The target is the putative 6-carboxy-5,6,7,8-tetrahydropterin synthase from Pyrococcus horikoshii.

Target sequence: MTMRYIIKRKIYWTKEFDSSHFLELEYESKCKRIHGHTYKVEVEIEGELNEEGMIFDFTHLSEIVKELDHRLIVSKEWVKEVGDLVIIEKNRKILKVPRDEVVIIDKPNVTAEYLAEWFGERIAENAGSNIKKIKVRIWEDPRSYAEVTFTLEPQGS

Starting nanobody (VHH), numbered sequentially along the chain: QVQLQESGGGLVQAGGSLRLSCAASGFTEGIFINGWYRQAPGKEREFVAAILTDGDTLYADSVKGRFTISRDNAKNTVYLQMNSLKPEDTAVYYCAAYVRRGGGGHDYWGQGTQVTVSS

Folding the sequences together gives this model.
């Protein structure tokens, strides 16, 4: 009796980075103050091998982290870009920060959930048709994380 | 009702000077950033200079040392002194005002004034 098997493949990748942020909240919280984390991002990508024999190139993940590392993360909704400065206005904060010290994300807030979603969207932008699933975890400290899962639809385009 | 009116454009020889003016009227909220942008034919609009409410000024690298932005708060008018003009400075120059709204802001634009620098 000859047995056949099905191969399922995924990759796992992780990196730490240091960033600062603040939250927009309807209630009082110290998280509305500018503060920092040593973030940890964990990425799982499930799919088939591409022509190079990889599911996804880890170098692309490292490049996303480089955008975040040692920068103030802000929502696109809070900023005005003027020359080489970013003007940040939210919750009585008015900051002038050099553009290369800020990363602007297209999310309404900089929660771990939105950061995980943003990170996963950046992965998906470079995903070929071989990618089936993307999972992103963002840890703000060693005890808590937010996780977002992208299931990619086989739409043909 | 809100208006930005540019003036002072024209034709000038390379090495010459021009002073642009931008008069603001109808603003009920204070202007946080006044700026000058320019657009040459077939190119994207680009940043030239800005002045913030605290008096800080910013300049594109291409104009630094040659252009000076200033503001007369009594007249609600912003100026761009352009010295040592070059043919590559030829463009339509637009005045801009950014007004804060607490959770973001709004940009207002003038209709533009042509600056032409002949070689």
């Amino acid at each position: 009796m000859t047995m056949r098997y099905i191969i399922k493949r995924k990759i796992y990748w992780t990196k730490e980075f240091d960033s600062s942020h603040f939250l927009e909240l309807e209630y009082e919280s110290k998280c509305k103050r500018i503060h920092g984390h040593t973030y940890k991002v964990e990425v799982e990508i499930e799919g088939e091998l591409n022509e190079e024999g990889m599911i996804f190139d880890f170098t692309h993940l490292s490049e996303i982290v480089k955008e975040l590392d040692h920068r103030l993360i802000v929502s696109k909704e809070w900023v005005k870009e003027v020359g080489d400065l970013v003007i940040i206005e939210k919750n009585r904060k008015i900051l002038k920060v050099p553009r290369d010290e800020v990363v602007i994300i297209d999310k309404p807030n900089v929660t771990a959930e939105y950061l995980a979603e943003w990170f996963g969207e950046r992965i998906a932008e470079n995903a070929g048709s071989n990618i089936k699933k993307i999972k992103v975890r963002i840890w703000e400290d060693p005890r808590s994380y937010a996780e977002v899962t992208f299931t990619l639809e086989p739409q043909g385009s | 009702q809100v208006q930005l009116q540019e003036s002072g454009g024209g034709l000038v020889q390379a090495g010459g000077s021009l002073r642009l003016s931008c008069a603001a009227s109808g603003f009920t909220e204070g202007i946080f950033i006044n700026g000058w942008y320019r657009q040459a034919p077939g190119k994207e609009r680009e940043f030239v200079a800005a002045i913030l409410t605290d008096g800080d000024t910013l300049y594109a690298d291409s104009v630094k040392g040659r252009f000076t932005i200033s503001r007369d708060n009594a007249k609600n008018t912003v100026y761009l002194q352009m010295n040592s003009l070059k043919p590559e400075d030829t463009a339509v120059y637009y005045c801009a005002a950014y007004v804060r709204r607490g959770g973001g802001g709004h940009d207002y634009w003038g209709q533009g004034t042509q600056v032409t620098v002949s070689s």

Every structure here is predicted, and every binding outcome is computed from those models rather than measured.

## Design 1: Y98I

Y98I scores far below the starting nanobody, our first reference. The binder's Tyr98, in CDR3, lies against target Lys80, and with isoleucine there the complex has no reliable pose. A broad ring probably covers the lysine's aliphatic stem in a way that this interface depends on, so the tyrosine stays.

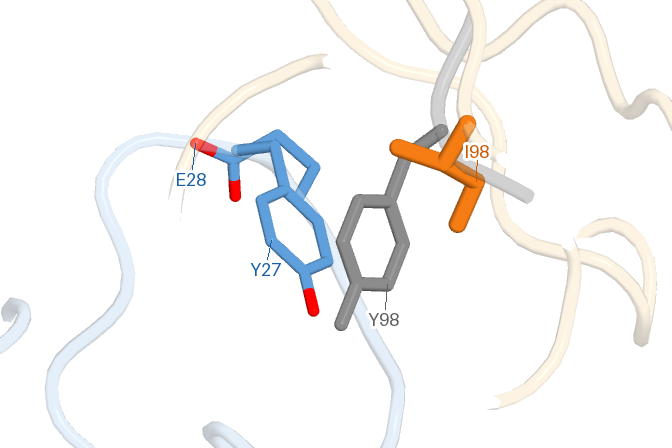
Y98I with the old binder laid onto the new pose, showing the old side chain in gray, the new one in orange, and target Tyr27 and Glu28 in blue. Here and below, any dashes link polar atoms that lie close in one sampled model; the text follows the consensus of the predictions, so the two can differ.

## Design 2: L58I+Y98A+G104R

With L58I+Y98A+G104R, predicted binding is reduced. In the reference, Leu58 of CDR2 rests on target Val82 and Leu85, while Gly104 of CDR3 grazes target Glu77 and Glu89. The edited binder cannot be placed with confidence. I suspect the loss of the ring beside target Lys80, but the three edits cannot be separated, and none is kept.

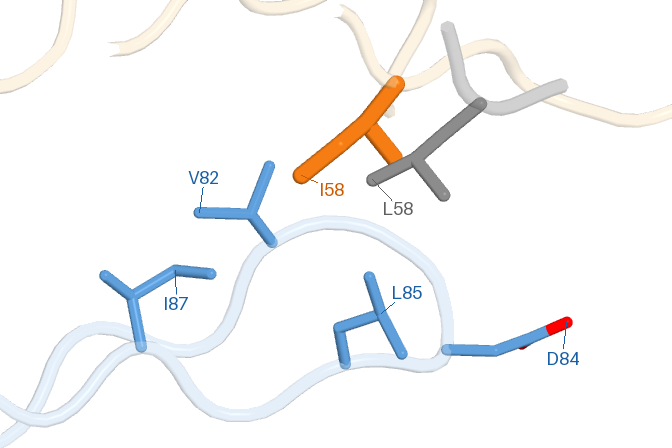
L58I with target Val82, Asp84, Leu85 and Ile87.

## Design 3: Y98W

Y98W is predicted to be neutral. Tryptophan keeps the contact with target Lys80 and extends to Val79. Elsewhere, binder Ile33 and Leu52 meet target Ile87, while binder Phe32 leaves target Ile94. A larger ring seems to fit without offering a net advantage, and the reference stands.

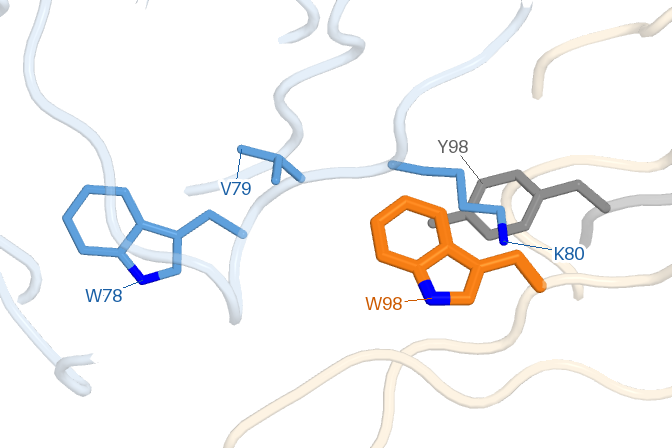
Y98W with target Trp78, Val79 and Lys80.

## Design 4: L58I+G105L+D107E

L58I+G105L+D107E scores below the reference and is dropped. In the original CDR3, Gly105 has no persistent partner and Asp107 forms a salt bridge with target Lys80. A longer acid might misplace that charge, or leucine might constrain the loop, but the new pose is too uncertain to tell.

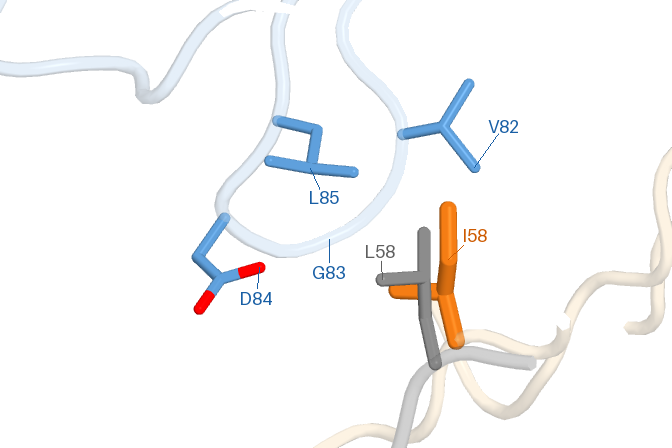
L58I with target Val82, Gly83, Asp84 and Leu85.

## Design 5: G103R

G103R improves predicted binding. Gly103 in CDR3 only brushes target Glu77 and Lys90, whereas arginine forms salt bridges with target Glu24 and Glu77 and a hydrogen bond to the backbone of target Pro108. Binder Ile33 and Leu52 also settle against target Ile87. The likely explanation is that a long, positive side chain reaches an acidic patch that glycine leaves unused. This design becomes the reference.

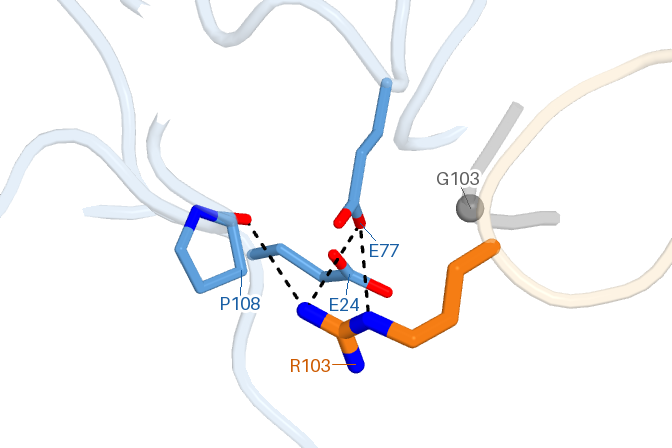
G103R with the old binder laid onto the new pose, alongside target Glu24, Glu77 and Pro108.

## Design 6: G30R+G104R

Predicted binding is unchanged by G30R+G104R. Position 30 in CDR1 has no lasting target contact before or after, and binder Arg104 loses even the glycine's faint touch on target Glu77. Positive charge without a partner appears to add little here, and the pair is set aside.

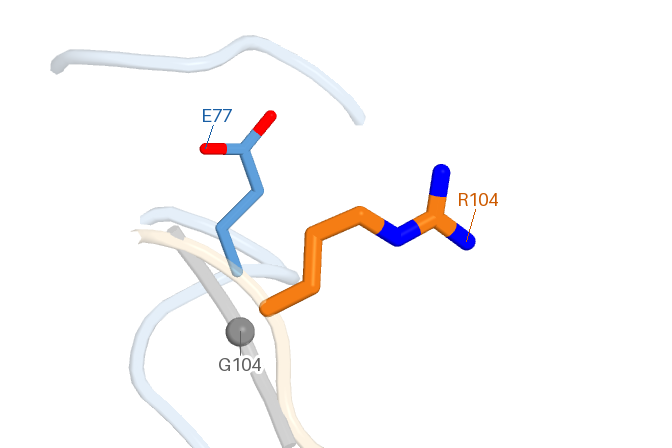
G104R with target Glu77.

## Design 7: G105V

G105V scores level with the reference and is not kept. Valine skims target Val79 and Lys80, where glycine had no regular contact. Binder Thr53 gains a hydrogen bond to target Glu89, but binder Phe32 trades target Ile87 and Ile94 for Lys80, and binder Asp54 loses its salt bridge to target Lys96. The gains and losses may simply cancel.

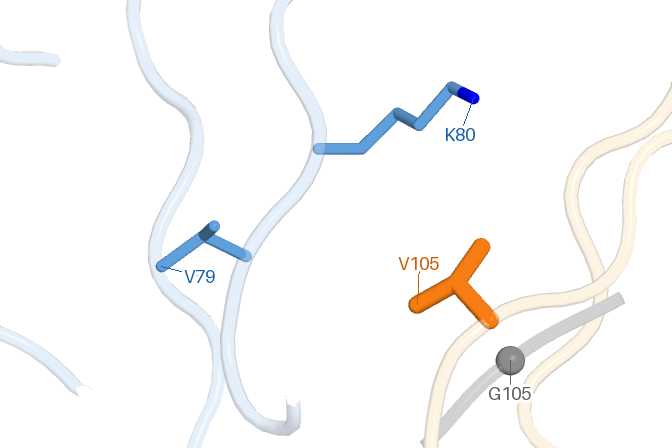
G105V with target Val79 and Lys80.

## Design 8: D54W+R100H+R103H

D54W+R100H+R103H is predicted to be deleterious. Each edit removes ion pairing: binder Asp54 with target Lys96, binder Arg100 with target Glu89, and binder Arg103 with target Glu24 and Glu77. The histidines still hydrogen-bond to target Glu89 and Glu77, and the tryptophan lies on target Ile94. These largely uncharged replacements seem poor substitutes, though no single edit can be blamed. The reference stays.

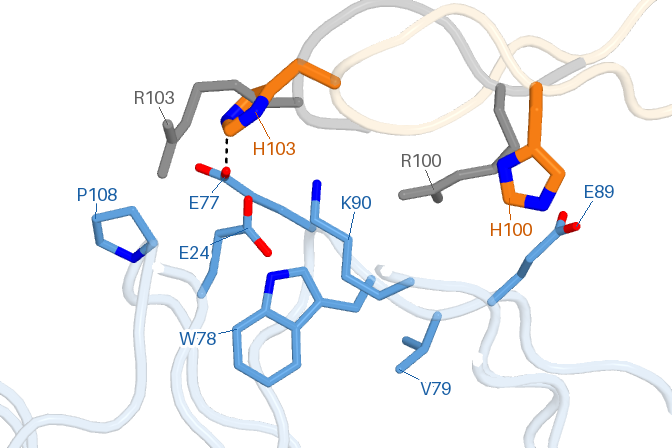
R100H+R103H with target Glu24, Glu77, Trp78, Val79, Glu89, Lys90 and Pro108.

## Design 9: Y98I

Y98I, now on the binder carrying Arg103, sharply reduces predicted binding. Once more, taking the ring away from target Lys80 leaves no trustworthy pose. The salt bridges from Arg103 are apparently not enough to compensate, and Tyr98 remains in the reference.

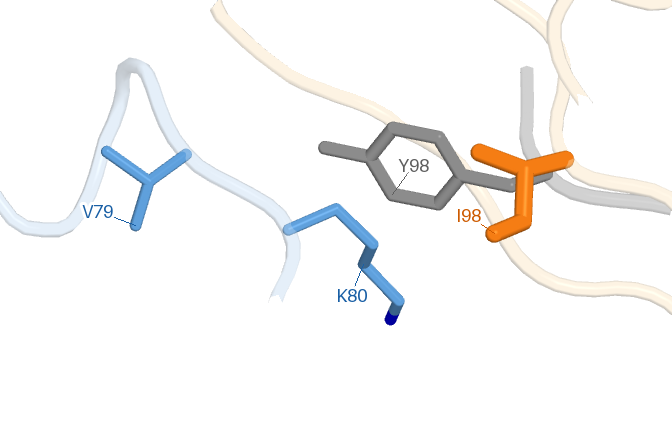
Y98I with target Val79 and Lys80.

## Design 10: G104R

G104R alone is predicted to be neutral. Arginine turns a glancing contact with target Glu77 into packing, but forms no salt bridge, and binder Arg100 loses its own with target Glu89. The loop seems to be exchanging one contact for another, and the edit is not retained.

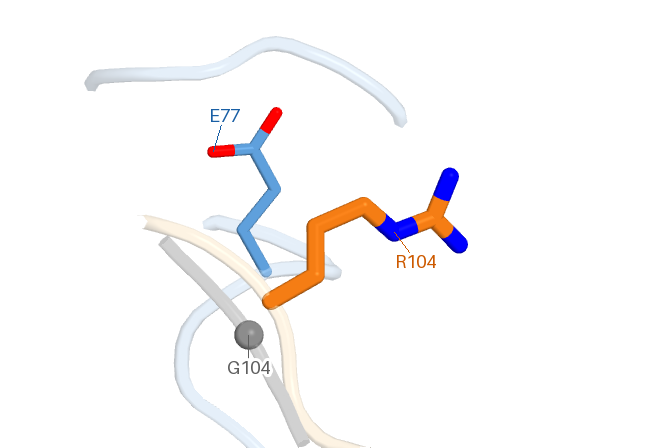
G104R with target Glu77.

## Design 11: I33L

I33L leaves predicted binding unchanged. Ile33 of CDR1 sits against target Lys80 and Ile87, while leucine makes only light contact with target Lys80 and Val82. Binder Leu58 picks up target Ile87 and Lys96 as binder Leu52 lets them go, which suggests that the surrounding residues can absorb a small change of shape. The reference keeps Ile33.

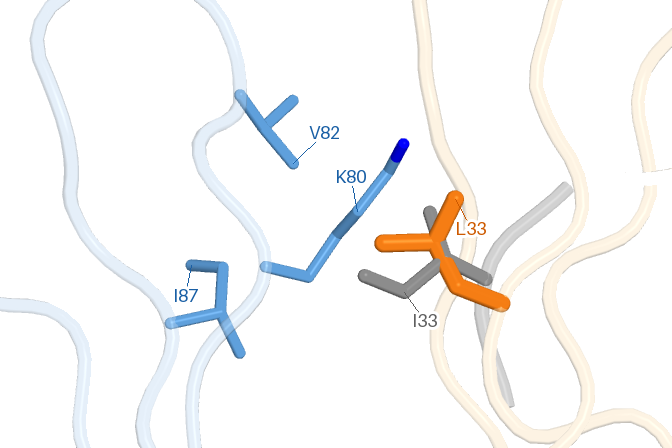
I33L with target Lys80, Val82 and Ile87.

## Design 12: L58I+G105V

L58I+G105V scores about the same as the reference. Binder Ile58 adds target Ile87 and Lys96 to the leucine's contacts with Val82 and Leu85, and binder Val105 again just reaches target Val79 and Lys80. Against that, binder Asp54 loses its salt bridge to target Lys96, perhaps offsetting the wider packing. Neither edit is carried forward.

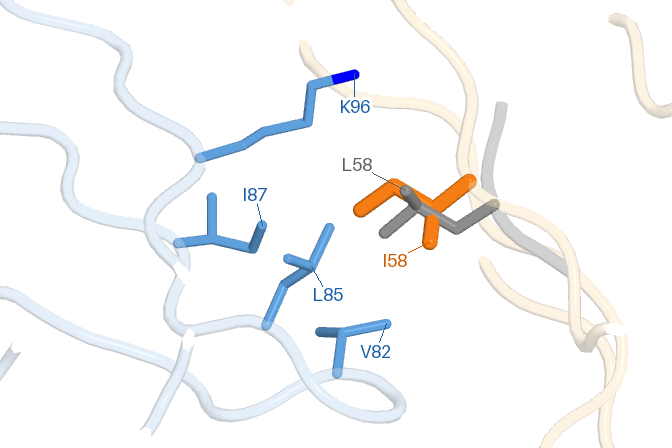
L58I with target Val82, Leu85, Ile87 and Lys96.

## Design 13: G30R+L58I

With G30R+L58I, predicted binding is slightly improved, and both edits enter the reference. Binder Ile58 again spreads from target Val82 and Leu85 to Ile87 and Lys96, this time with no loss elsewhere. Binder Arg30 finds no stable partner. A better fit to these largely hydrophobic strand residues is the visible explanation, although an indirect contribution from the arginine cannot be excluded.

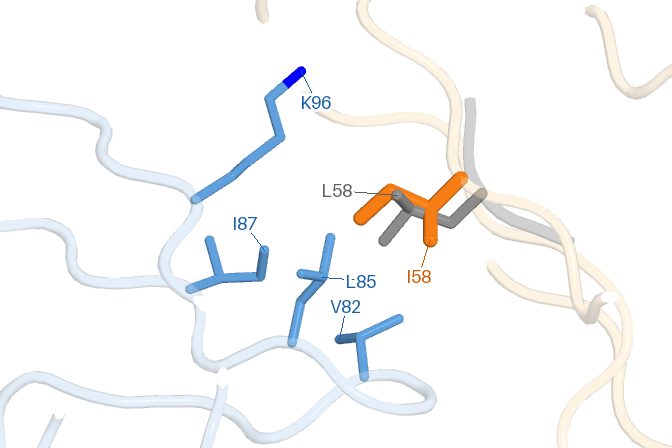
L58I with target Val82, Leu85, Ile87 and Lys96.

## Design 14: D56W+Y98V

D56W+Y98V reduces predicted binding and is discarded. In CDR2, Trp56 still touches target Lys96 but cannot make the aspartate's salt bridge. Binder Val98 stays on target Lys80 with a smaller side chain, and binder Phe32 comes away from target Ile87, Glu89 and Ile94. A new salt bridge from binder Arg30 to target Glu89 apparently does not cover these losses, and either edit could be responsible for the drop.

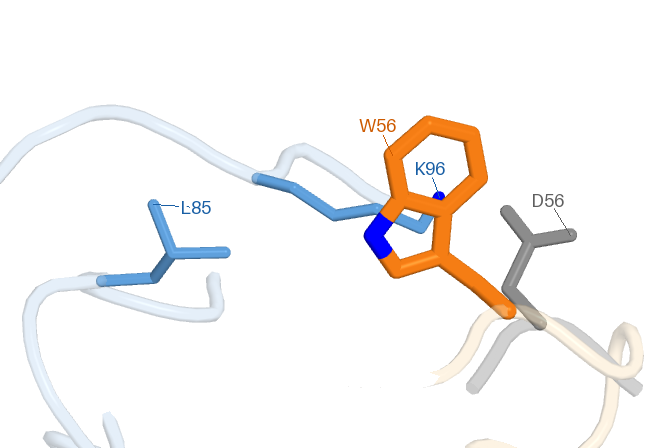
D56W with target Leu85 and Lys96.

## Design 15: E29S+G104R+G105V

E29S+G104R+G105V scores slightly above the reference and replaces it. Where the glycines offered almost no contact, binder Arg104 now forms a salt bridge with target Glu77. Binder Val105 makes a backbone-to-backbone hydrogen bond with that same residue and rests on target Trp78 and Val79. Binder Arg100 switches its salt bridge from target Glu89 to Glu24.

Neither CDR3 edit made these polar contacts alone, so they may cooperate in seating the loop. Position 29 in CDR1 has no consistent contact either way, though removing its negative charge could also matter.

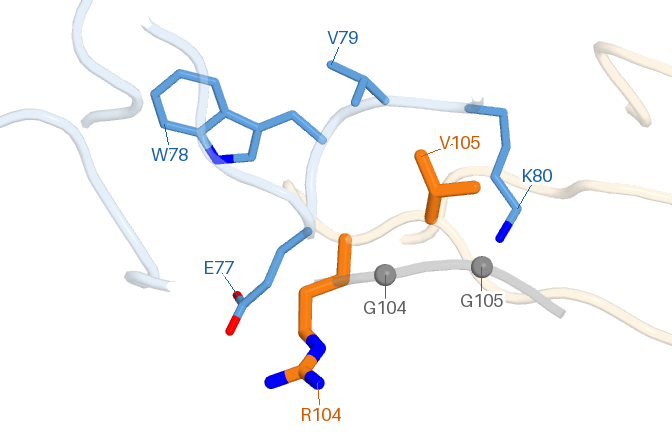
G104R+G105V with target Glu77, Trp78, Val79 and Lys80.

## Design 16: Y98I

On this reference, Y98I is predicted to be beneficial, and it is kept. Isoleucine contacts target Lys80 as the tyrosine did. Binder Asp107 now lies along that lysine and regains its salt bridge to it, while binder Arg103 reaches target Glu26.

The same edit was strongly deleterious in the predictions for designs 1 and 9, so the background matters. My reading is that once Arg104 and Val105 help anchor CDR3, the ring is dispensable, and a smaller side chain lets Asp107 approach. The other intervening edits could also play a part.

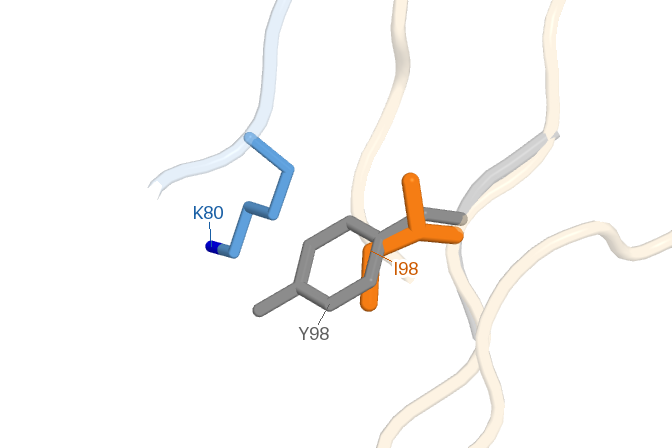
Y98I with target Lys80.

## Design 17: R104Y

R104Y greatly reduces predicted binding, so the arginine stays. Tyrosine still lies against target Glu77, but the salt bridge is gone. Farther away, binder Phe32 leaves target Ile94, binder Ile33 leaves target Val82, and binder Asp54 loses its ion pair with target Lys96. Despite some new contacts elsewhere, the charge at 104 appears important for holding this pose.

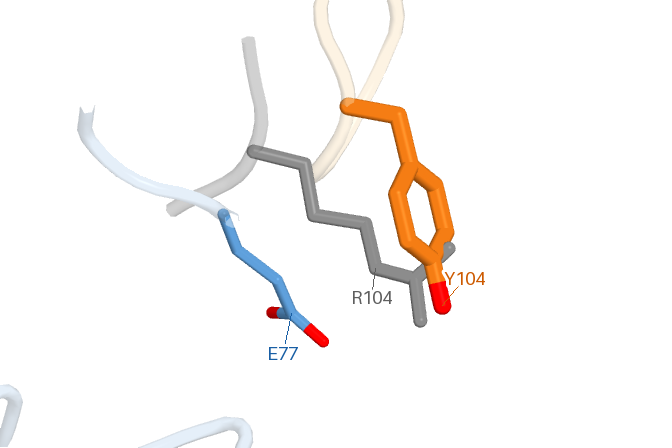
R104Y with target Glu77.

## Design 18: I33Y

I33Y scores far below the reference and is not adopted. Binder Ile33 is nestled among target Lys80, Val82 and Ile87, and the tyrosine variant yields no dependable pose. Since leucine was tolerated on an earlier reference, the site probably accepts a medium aliphatic side chain but cannot accommodate a bulky ring with a hydroxyl.

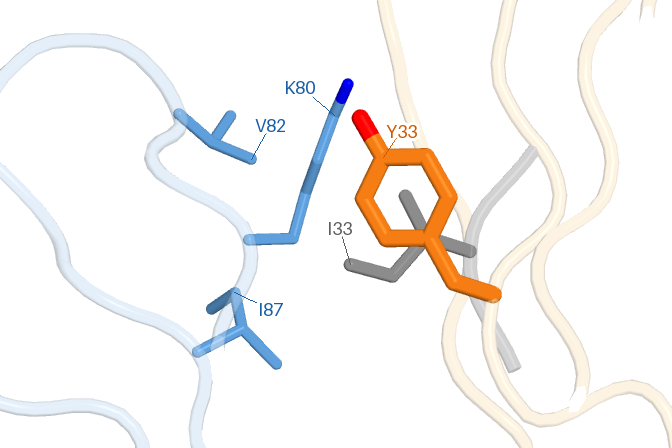
I33Y with target Lys80, Val82 and Ile87.

## The final design and what the predictions favor

The best is design 16, which carries E29S+G30R+L58I+Y98I+G103R+G104R+G105V. Its predicted binding is greatly improved over the start, and its interface is modelled with moderate confidence.

Final sequence: QVQLQESGGGLVQAGGSLRLSCAASGFTSRIFINGWYRQAPGKEREFVAAILTDGDTIYADSVKGRFTISRDNAKNTVYLQMNSLKPEDTAVYYCAAIVRRGRRVHDYWGQGTQVTVSS

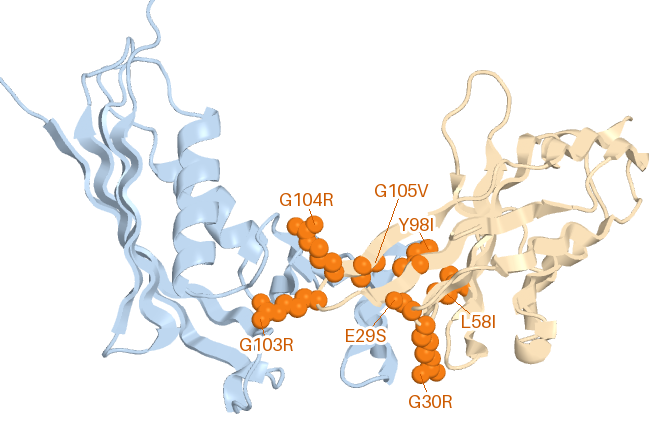
The whole final complex, with the target in pale blue, the binder in pale orange and the side chains that differ from the start as orange spheres.

The predictions favor a binder that covers the target's hydrophobic strand residues and pairs the charges around them. Binder Phe32, Ile33, Ile58 and framework Phe47 together cover target Val82, Leu85, Ile87 and Ile94, with medium aliphatic side chains suiting positions 33 and 58. The target's lysines take both packing and an acid: binder Leu52, Asp54 and Asp56 meet Lys96, and binder Ile98 and Asp107 meet Lys80.

In CDR3, the models favor arginines at 100, 103 and 104, facing target Glu24, Glu26 and Glu77, with Val105 laid against target Trp78 and Val79. Position 98 does best as an aromatic in the earlier backgrounds, and isoleucine is favored only in the one that includes Arg104 and Val105. Binder Ser29 and Arg30 have no demonstrated role of their own.

The changes to avoid, on these predictions, are tyrosine at 33, removing the ring at 98 before the rest of the loop is anchored, and exchanging salt-bridging residues for aromatic ones, even when the new side chain still touches the target.